Reading a nanobody interface against an anti-anti-sigma factor

The target was an anti-anti-sigma factor from Bacillaceae, and the binder was a nanobody, a single antibody domain that reaches its target mainly through three loops, CDR1 to CDR3. Everything reported here about structure or binding was computed, and nothing was measured at the bench, so whether any of these designs truly binds is unknown.

Target sequence: MSIKMSDEQIGVNHTTVFVEGELDIFTIETLIEKIDRLSVTRCNVNLDGVTFIDSSGIGLLIRKVMDWKEEGRILTISDMQPVVYEVMEEMGAFIILEEVYSQ
Starting binder sequence: QVQLQESGGGVVGPGGSLRLACAFSGRTSIIKAVAWFRQTPGEERDFVAAIELSSGGTSYGDFVEGRFTITRDNAKNTVNLQMNFLKPEDTADYYCAAGAMIGDNIIPAYWGQGTQVTVSS

Predicted starting complex, target first:
Amino acid sequence: MSIKMSDEQIGVNHTTVFVEGELDIFTIETLIEKIDRLSVTRCNVNLDGVTFIDSSGIGLLIRKVMDWKEEGRILTISDMQPVVYEVMEEMGAFIILEEVYSQ
Amino acid sequence: QVQLQESGGGVVGPGGSLRLACAFSGRTSIIKAVAWFRQTPGEERDFVAAIELSSGGTSYGDFVEGRFTITRDNAKNTVNLQMNFLKPEDTADYYCAAGAMIGDNIIPAYWGQGTQVTVSS
């Protein structure tokens, strides 16, 4: 029930956070706290190392994307394993994300 | 699940052309975009081109400089990459990827095994 995270500075105000493990109600707050401590204006969350995500993980991550947008910051999501992609698709997450970014 | 199979790689001289194909099958209704990436040994994958399946919208990496064209065969689950005016620096393994597209950004989830393109002097 733990996740491992690392980050890589892409540019002056741009960081990528790499996540490994399972994102669920028990672990999502660890990721959110990491994101909340960032001072950059743009962050990408790379999910390639995530082996499982549930509706709680998806919902809270999307809420954080919306929160950053309201603050004039950009939080994006990249790369994911098929199992995570399929849950995201079933939950309609990509439709929601497209709407957020198009505003 | 979704399966991707690349084909069309090979060896060509500078200035030559190759046409890569990516056939995708399985649960294809969840695939919204298909893209090509390339990788040389010791380097990270570089984005080459992507196409959004519903709109036909395309995007290209800067190094393409108008030399490559990505297209979808509407009658088949196949995406093609026409590569013209090939240079030695285009030598790489070319990978097909499939997933979602948010704006101009591909979110790959499924990958093929790759097809080698070699441009030799």
């Amino acid at each position: 029930m733990s996740i491992k995270m690392s980050d890589e500075q892409i540019g002056v105000n741009h960081t990528t956070v790499f996540v490994e493990g399972e994102l669920d109600i028990f672990t999502i707050e660890t990721l959110i706290e990491k994101i909340d401590r960032l001072s950059v204006t743009r962050c990408n969350v790379n999910l390639d190392g995530v082996t499982f995500i549930d509706s709680s993980g998806i919902g809270l991550l999307i809420r954080k994307v919306m929160d950053w947008k309201e603050e004039g910051r950009i939080l994006t999501i990249s790369d994911m394993q098929p199992v995570v992609y399929e849950v995201m698709e079933e939950m309609g997450a990509f439709i929601i994300l497209e709407e957020v970014y198009s505003q | 699940q979704v399966q991707l199979q690349e084909s069309g790689g090979g060896v060509v001289g500078p200035g030559g052309s190759l046409r890569l194909a990516c056939a995708f099958s399985g649960r294809t209704s969840i695939i919204k975009a298909v893209a090509w990436f390339r990788q040389t040994p010791g380097e990270e994958r570089d984005f080459v081109a992507a196409i959004e399946l519903s709109s036909g919208g395309t995007s290209y990496g800067d190094f393409v400089e108008g030399r490559f064209t990505i297209t979808r065969d509407n009658a088949k689950n196949t995406v093609n990459l026409q590569m013209n005016f090939l240079k030695p620096e285009d030598t790489a393994d070319y990978y097909c990827a499939a997933g979602a597209m948010i704006g101009d950004n591909i979110i790959p989830a499924y990958w093929g095994q790759g097809t080698q393109v070699t441009v030799s002097s």

Residues were numbered sequentially along each chain. The site posed a mixed chemical problem. The target's helices offered greasy and aromatic surface (Tyr85, Phe94, Tyr101) interleaved with acids (Glu86, Glu89, Glu90, Glu98), and Ser78 and Met80 lay at the edge. A binder therefore had to bury hydrophobic side chains while also answering negative charge. In the starting model, CDR3 did most of this work. From CDR1, Ile30 packed on the target's Tyr85, Glu86 and Glu89, and Arg27 formed a salt bridge with Glu90. Each trial below changed the best design so far, called the parent.

Trial 1. The mutations were G99W and P108N, both in CDR3. In the parent, Gly99 made a backbone hydrogen bond to the target's Tyr85, and Pro108 shared a backbone-to-backbone hydrogen bond with Met80. The complex formed by the target and the binder bearing G99W and P108N was predicted to be much looser than with the parent, which was kept. The model gave no trustworthy placement for either new residue. One plausible reason is that tryptophan's bulk did not fit where glycine had sat close to the target, but the pair was not separated.

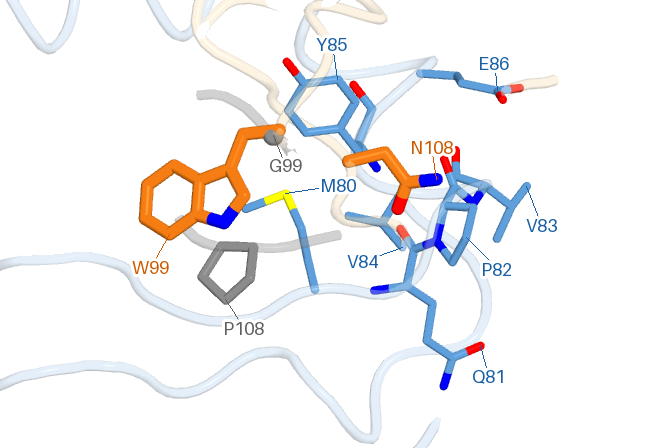
Close-up of G99W and P108N, laid onto the parent's pose, with the old side chains in gray, the new ones in orange and target residues including Met80, Tyr85 and Glu86 in blue. The close-ups each come from a single predicted structure, whose polar contacts are dashed; the discussion ignores those that don't recur across predictions.

Trial 2. The mutation was Y110P, near the end of CDR3. Tyr110 packed on the target's Pro82 and Tyr85 and formed a hydrogen bond to Glu86. Re: Y110P on this binder, the prediction was that it would bind the target far more loosely, and the parent stayed. No reliable contacts could be read for Pro110. Proline has neither an aromatic ring nor a hydroxyl, so it probably could not replace either part of tyrosine's role.

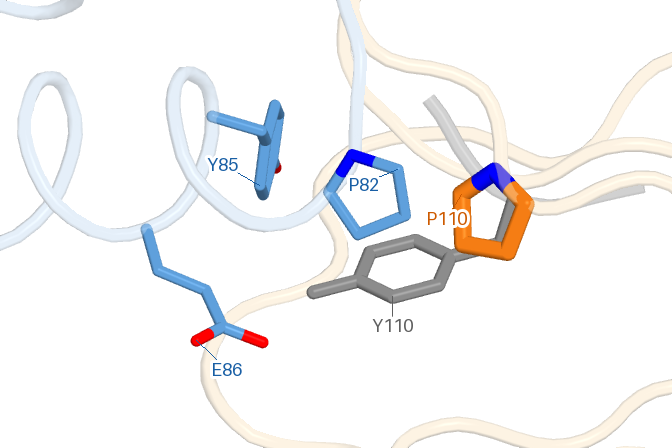
Close-up of Y110P, laid onto the parent's pose, with the target's Pro82, Tyr85 and Glu86.

Trial 3. The mutation was I102V, in the middle of CDR3. Ile102 packed on the target's Phe94, Glu98 and Tyr101. After I102V, the binder was predicted to bind about as before, and the parent was retained. Val102 packed on Phe94, Leu97 and Tyr101. Valine is only slightly smaller than isoleucine and just as greasy, which probably explains why so little changed.

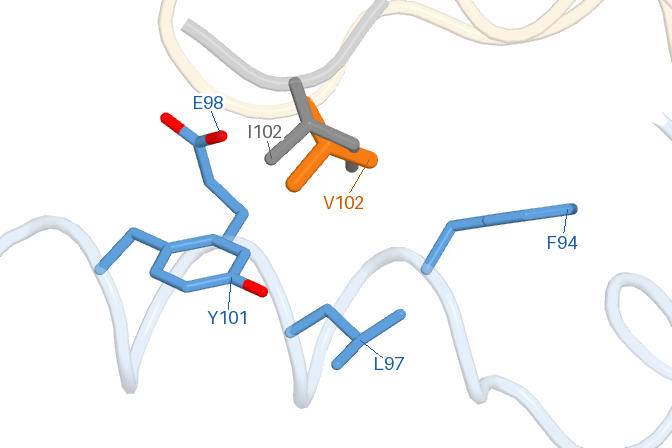
Close-up of I102V with the target's Phe94, Leu97, Glu98 and Tyr101.

Trial 4. Three mutations were made together: I31L in CDR1, and G99L and I102F in CDR3. Ile31 only grazed the target's Tyr85, Gly99 gave its backbone hydrogen bond to that same tyrosine, and Ile102 packed on Phe94, Glu98 and Tyr101. Predicted affinity class for I31L, G99L and I102F: severely compromised. The parent was kept. The modelled interface was too uncertain to give new contacts. Added bulk at positions 99 and 102 may have been at fault, though the trial could not say which mutation mattered.

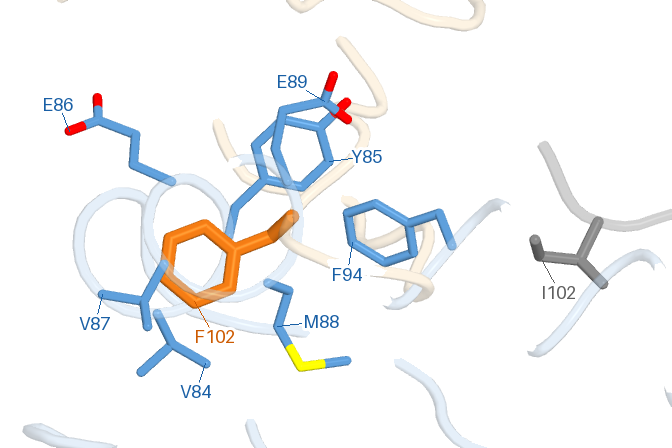
Close-up of I102F, laid onto the parent's pose, with target residues including Tyr85, Glu89 and Phe94.

Trial 5. The mutations were I30D in CDR1, with A100F and G103L in CDR3. Ile30 packed on the target's Tyr85, Glu86 and Glu89 and made a backbone hydrogen bond to Tyr85. Ala100 also made a backbone hydrogen bond to Tyr85 and packed on it and on Phe94, while Gly103 made one to Glu98. The variant carrying I30D, A100F and G103L was predicted to bind the target far less avidly than the parent, which was not replaced. None of the three new residues was placed with confidence. Aspartate would have put negative charge beside two target glutamates, a likely penalty, but the larger residues in CDR3 could equally have contributed.

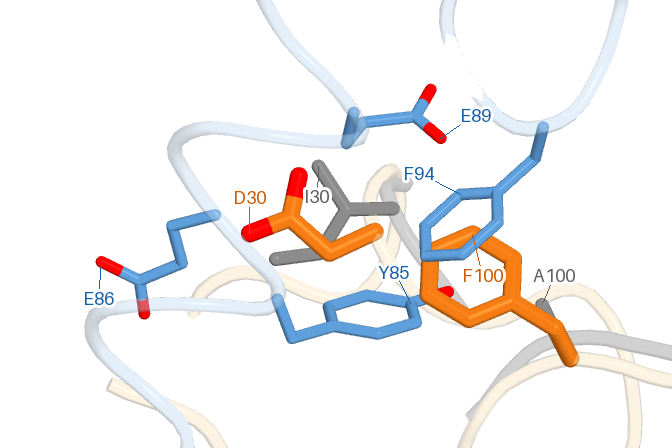
Close-up of I30D and A100F, laid onto the parent's pose, with the target's Tyr85, Glu86, Glu89 and Phe94.

Trial 6. The mutation was P108T, in CDR3, where Pro108 held the backbone-to-backbone hydrogen bond with the target's Met80. It was P108T that was being evaluated, and the resulting binder was predicted to be tighter than the parent, so it became the new parent. Thr108 kept the bond with Met80 and added a hydrogen bond to Asp79. Elsewhere, the side chain of Asn105 gained a hydrogen bond to the backbone of Ile77, while Ala100 lost its packing and backbone hydrogen bond to Tyr85, and Gly103 lost its bond to Glu98. The likely benefit was a small polar side chain beside an acidic residue, something proline could not supply.

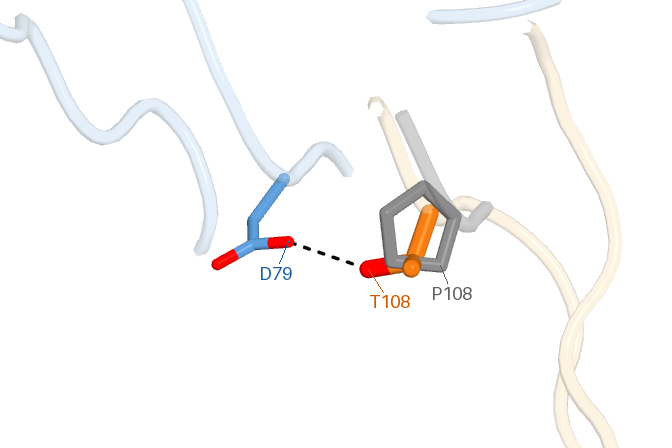
Close-up of P108T with the target's Asp79.

Trial 7. The mutations were K32N in CDR1 and A100V in CDR3. Lys32 packed on the target's Glu89 and formed a salt bridge with it, while Ala100 now made only slight contact with Tyr85. The complex formed by the target and the binder bearing K32N and A100V was predicted to be much looser than with the parent, which carried on. The new side chains had no dependable position. Asparagine is uncharged and could not have kept the salt bridge, a probable part of the loss, although A100V was not tested apart from it.

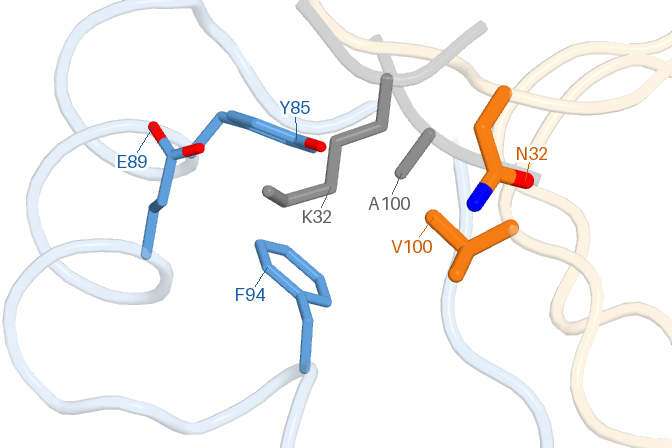
Close-up of K32N and A100V with the target's Tyr85, Glu89 and Phe94.

Trial 8. The mutations were R27S in CDR1, with G99P and I106V in CDR3. Arg27 lightly touched the target's Glu86, Gly99 held its backbone hydrogen bond to Tyr85, and Ile106 brushed Ser78. Re: R27S, G99P and I106V on this binder, much looser binding was predicted, and the parent stayed in place. No new contacts could be trusted. Gly99 had the most substantial contact of the three, so its replacement is a reasonable suspect, but not a proven one.

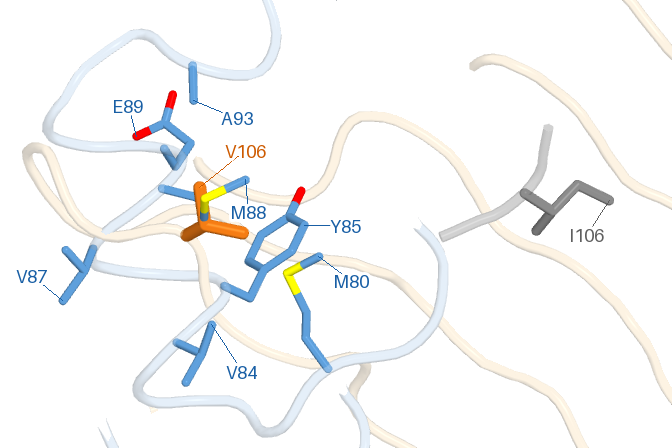
Close-up of I106V, laid onto the parent's pose, with target residues including Met80, Tyr85 and Glu89.

Trial 9. The mutations were R27S again, now with G99T and A100I. As before, Arg27 lightly touched Glu86, Gly99 made its backbone hydrogen bond to Tyr85, and Ala100 sat at the margin of that tyrosine. After R27S, G99T and A100I, the binder was predicted to bind far more loosely, and the parent was unchanged. The model again left the new residues without a credible placement. Both CDR3 mutations put a larger side chain close to Tyr85, which may have crowded the contact.

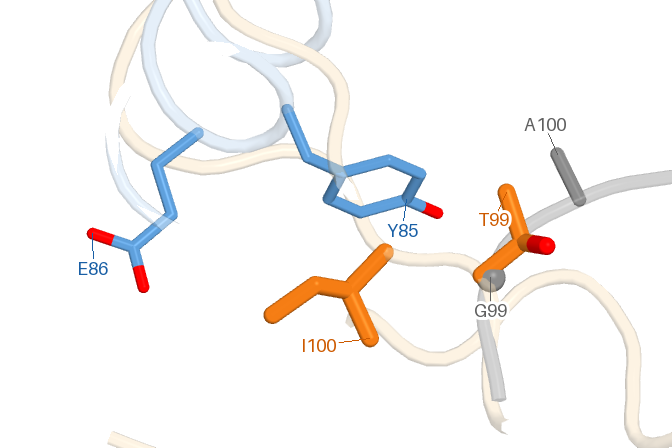
Close-up of G99T and A100I, laid onto the parent's pose, with the target's Tyr85 and Glu86.

Trial 10. The mutation was I102V, repeated now that Thr108 was in place. Ile102 packed on the target's Phe94, Leu97, Glu98 and Tyr101. Predicted affinity class for I102V: essentially unaltered. The parent was kept. Val102 packed on the same four residues. Arg27 gained a salt bridge with Glu86, Ala100 packed on Tyr85, and Gly103 regained its backbone hydrogen bond to Glu98, yet these gains brought no clear predicted advantage. The similar size and greasiness of the two side chains again fit the result.

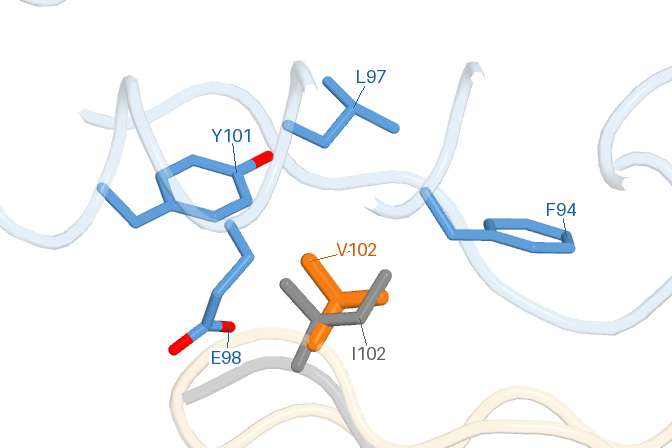
Close-up of I102V with the target's Phe94, Leu97, Glu98 and Tyr101.

Trial 11. The mutation was T108W, in CDR3. Thr108 formed a hydrogen bond to the target's Asp79 and the backbone-to-backbone bond with Met80. The T108W variant was predicted to bind the target far less avidly than the parent, which remained. Trp108 could not be placed reliably. Its side chain is much larger than threonine's and probably did not fit in the same space.

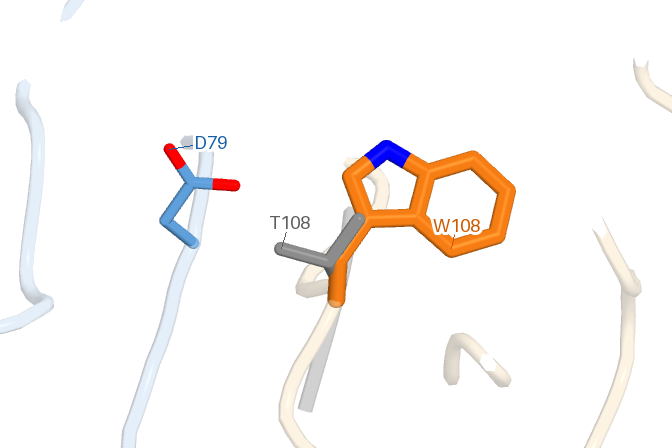
Close-up of T108W, laid onto the parent's pose, with the target's Asp79.

Trial 12. The mutations were K32R in CDR1, with E52R and S55D in CDR2. Lys32 packed on and formed a salt bridge with the target's Glu89, while Glu52 and Ser55 had no steady contact with the target. It was K32R, E52R and S55D together that were being evaluated, and the resulting binder was predicted to be tighter than the parent, so it became the new parent. Arg32 formed salt bridges with both Glu89 and Glu98 and packed on Phe94, while Ile102 lost its packing on Phe94. Arg52 and Asp55 still made no steady contact. The contacts point to arginine's positive charge between two acids, but the three mutations were never separated.

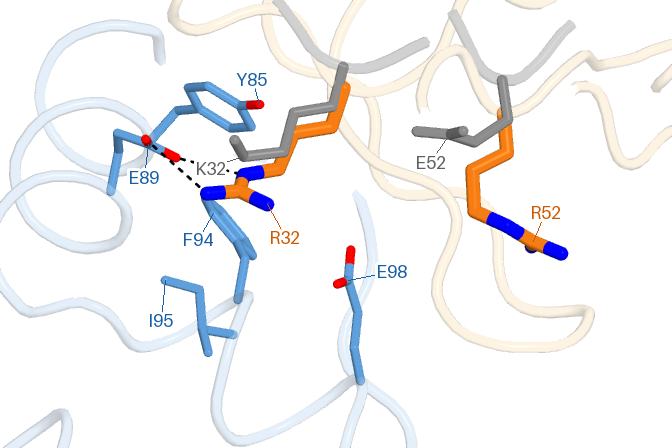
Close-up of K32R and E52R with the target's Tyr85, Glu89, Phe94, Ile95 and Glu98.

Trial 13. The mutations were G57R in CDR2 and M101L in CDR3. Gly57 had no steady contact with the target, and Met101 only skimmed Glu98. The complex formed by the target and the binder bearing G57R and M101L was predicted to be tighter than with the parent, and this design was carried forward. Arg57 still made no steady contact, and Leu101 touched Glu98 as lightly as methionine had. Ile107 newly packed on Ile77. These contacts do not clearly explain the gain, nor show which mutation produced it.

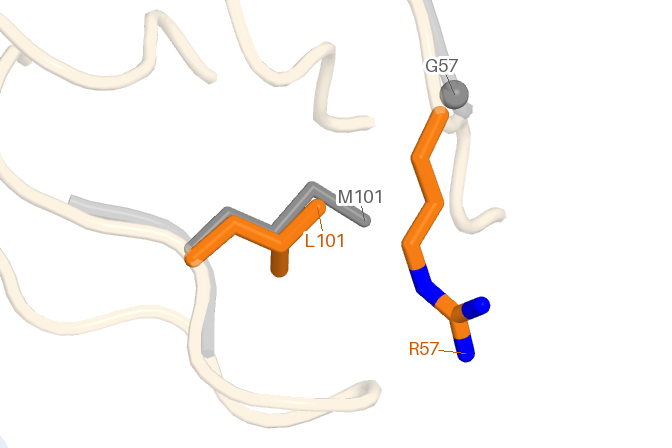
Close-up of G57R and M101L, with no target residue close enough to be drawn.

Trial 14. The mutations were I30Y and R32Y in CDR1, and R52H in CDR2. Ile30 packed on the target's Tyr85, Glu86 and Glu89 and made its backbone hydrogen bond to Tyr85. Arg32 formed salt bridges with Glu89 and Glu98 and packed on Phe94, and Arg52 just reached Glu98. Re: I30Y, R32Y and R52H on this binder, far looser binding was predicted, and the parent was kept. The new residues had no settled position in the model. Tyrosine at 32 could not supply arginine's positive charge, a likely contributor, though the other mutations cannot be excluded.

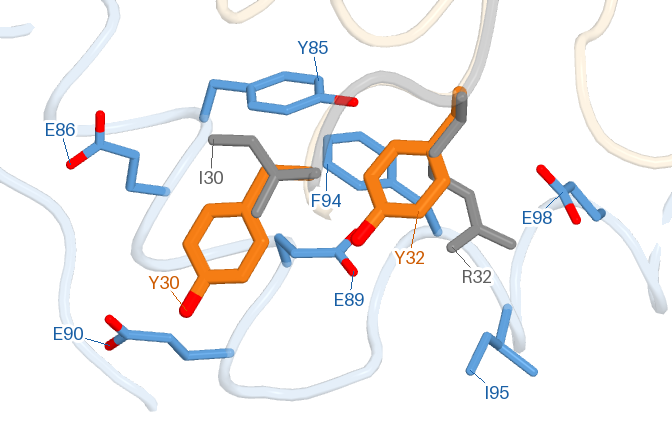
Close-up of I30Y and R32Y, laid onto the parent's pose, with target residues including Tyr85, Glu89, Phe94 and Glu98.

Trial 15. The mutation was G99R, alone in CDR3, where Gly99 made its backbone hydrogen bond to the target's Tyr85. After G99R, the binder was predicted to bind much more loosely, and the parent held its place. Arg99 received no believable placement. Positive charge might have seemed welcome near so many acids, but the size of the side chain probably outweighed it here.

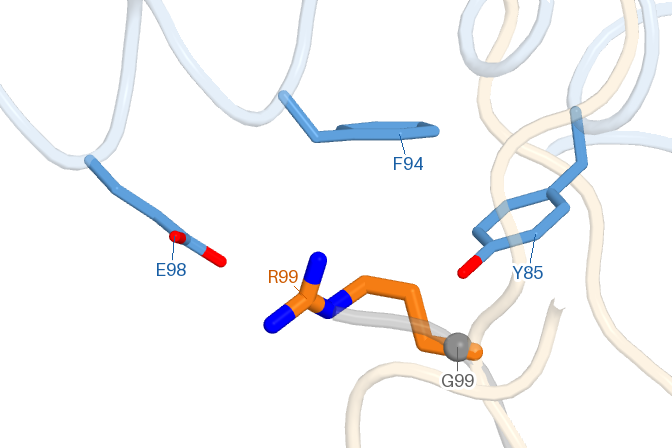
Close-up of G99R, laid onto the parent's pose, with the target's Tyr85, Phe94 and Glu98.

Trial 16. The mutation was I102G, in CDR3. Ile102 packed on the target's Leu97, Glu98 and Tyr101. Predicted affinity class for I102G: severely compromised. The parent was kept. Gly102 made only slight contact with Thr76, Ile77 and Tyr101. Ala100 gained packing on Tyr85, Asp104 a salt bridge with the target's Arg42, and Asn105 a hydrogen bond to Asn44. Against that, Arg32 lost its salt bridge with Glu98, and Asn105 lost its packing on Thr76 and its bond to the backbone of Ile77. Glycine has no side chain to fill a greasy contact, which is the likeliest cause.

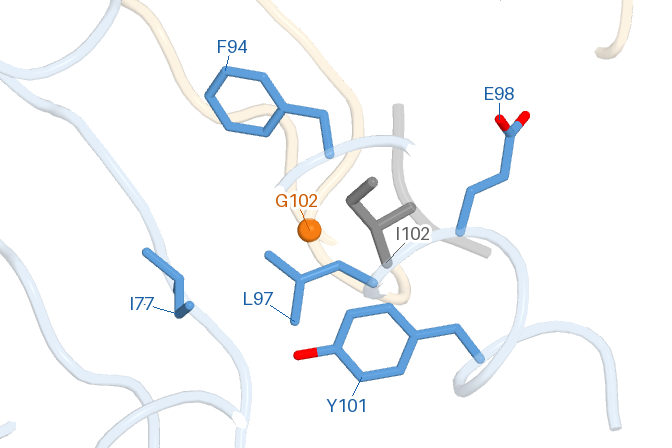
Close-up of I102G with the target's Ile77, Phe94, Leu97, Glu98 and Tyr101.

The best design overall was the one from Trial 13, carrying K32R, E52R, S55D, G57R, M101L and P108T. It was predicted to bind far more tightly than the starting binder.

Final binder sequence: QVQLQESGGGVVGPGGSLRLACAFSGRTSIIRAVAWFRQTPGEERDFVAAIRLSDGRTSYGDFVEGRFTITRDNAKNTVNLQMNFLKPEDTADYYCAAGALIGDNIITAYWGQGTQVTVSS

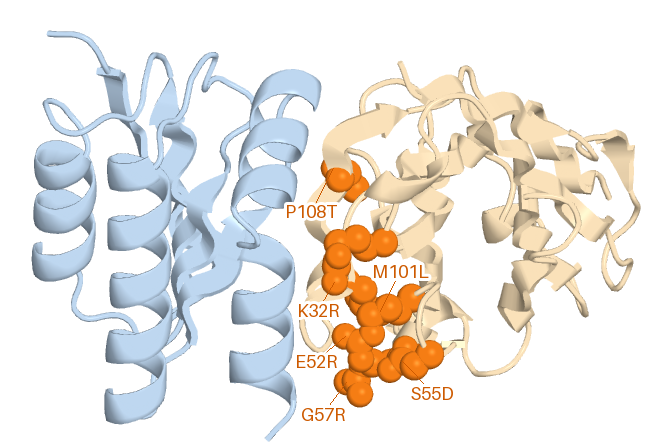
The whole final complex, with the target in pale blue, the binder in pale orange, and the side chains that differ from the start shown as orange spheres.

What does this target want from a binder? The predictions favor a CDR3 that fits closely and a CDR1 that answers acid with positive charge. At position 102, facing Leu97, Glu98 and Tyr101, they favor a medium-sized greasy side chain: isoleucine and valine were nearly interchangeable, and glycine was much worse. Phenylalanine also appeared in a failed combination, so its own effect is unknown. At position 99, beside Tyr85, they favor glycine. Every larger replacement accompanied a large predicted loss, although only arginine was tested alone.

At position 108, near Asp79 and Met80, threonine was preferred to proline, and tryptophan was much worse. Asparagine was tried only alongside G99W, so it remains unjudged. Tyr110 appears worth keeping for its ring and its hydrogen bond to Glu86, though proline was the only alternative tried. At position 32, facing Glu89 and Glu98, the results are consistent with a need for positive charge: arginine appeared in an improved combination, and asparagine and tyrosine in poor ones.

Other lessons are weaker. Ile30 packs against Tyr85 and its neighboring acids, and both designs that replaced it fared badly, but always with other changes. The same caution applies to bulkier residues at position 100. The changes at 52, 55, 57 and 101 traveled with improvements that their own contacts do not explain. On balance, the predictions advise against bulk at 99 or 108, the loss of the greasy side chain at 102, and the loss of positive charge at 32.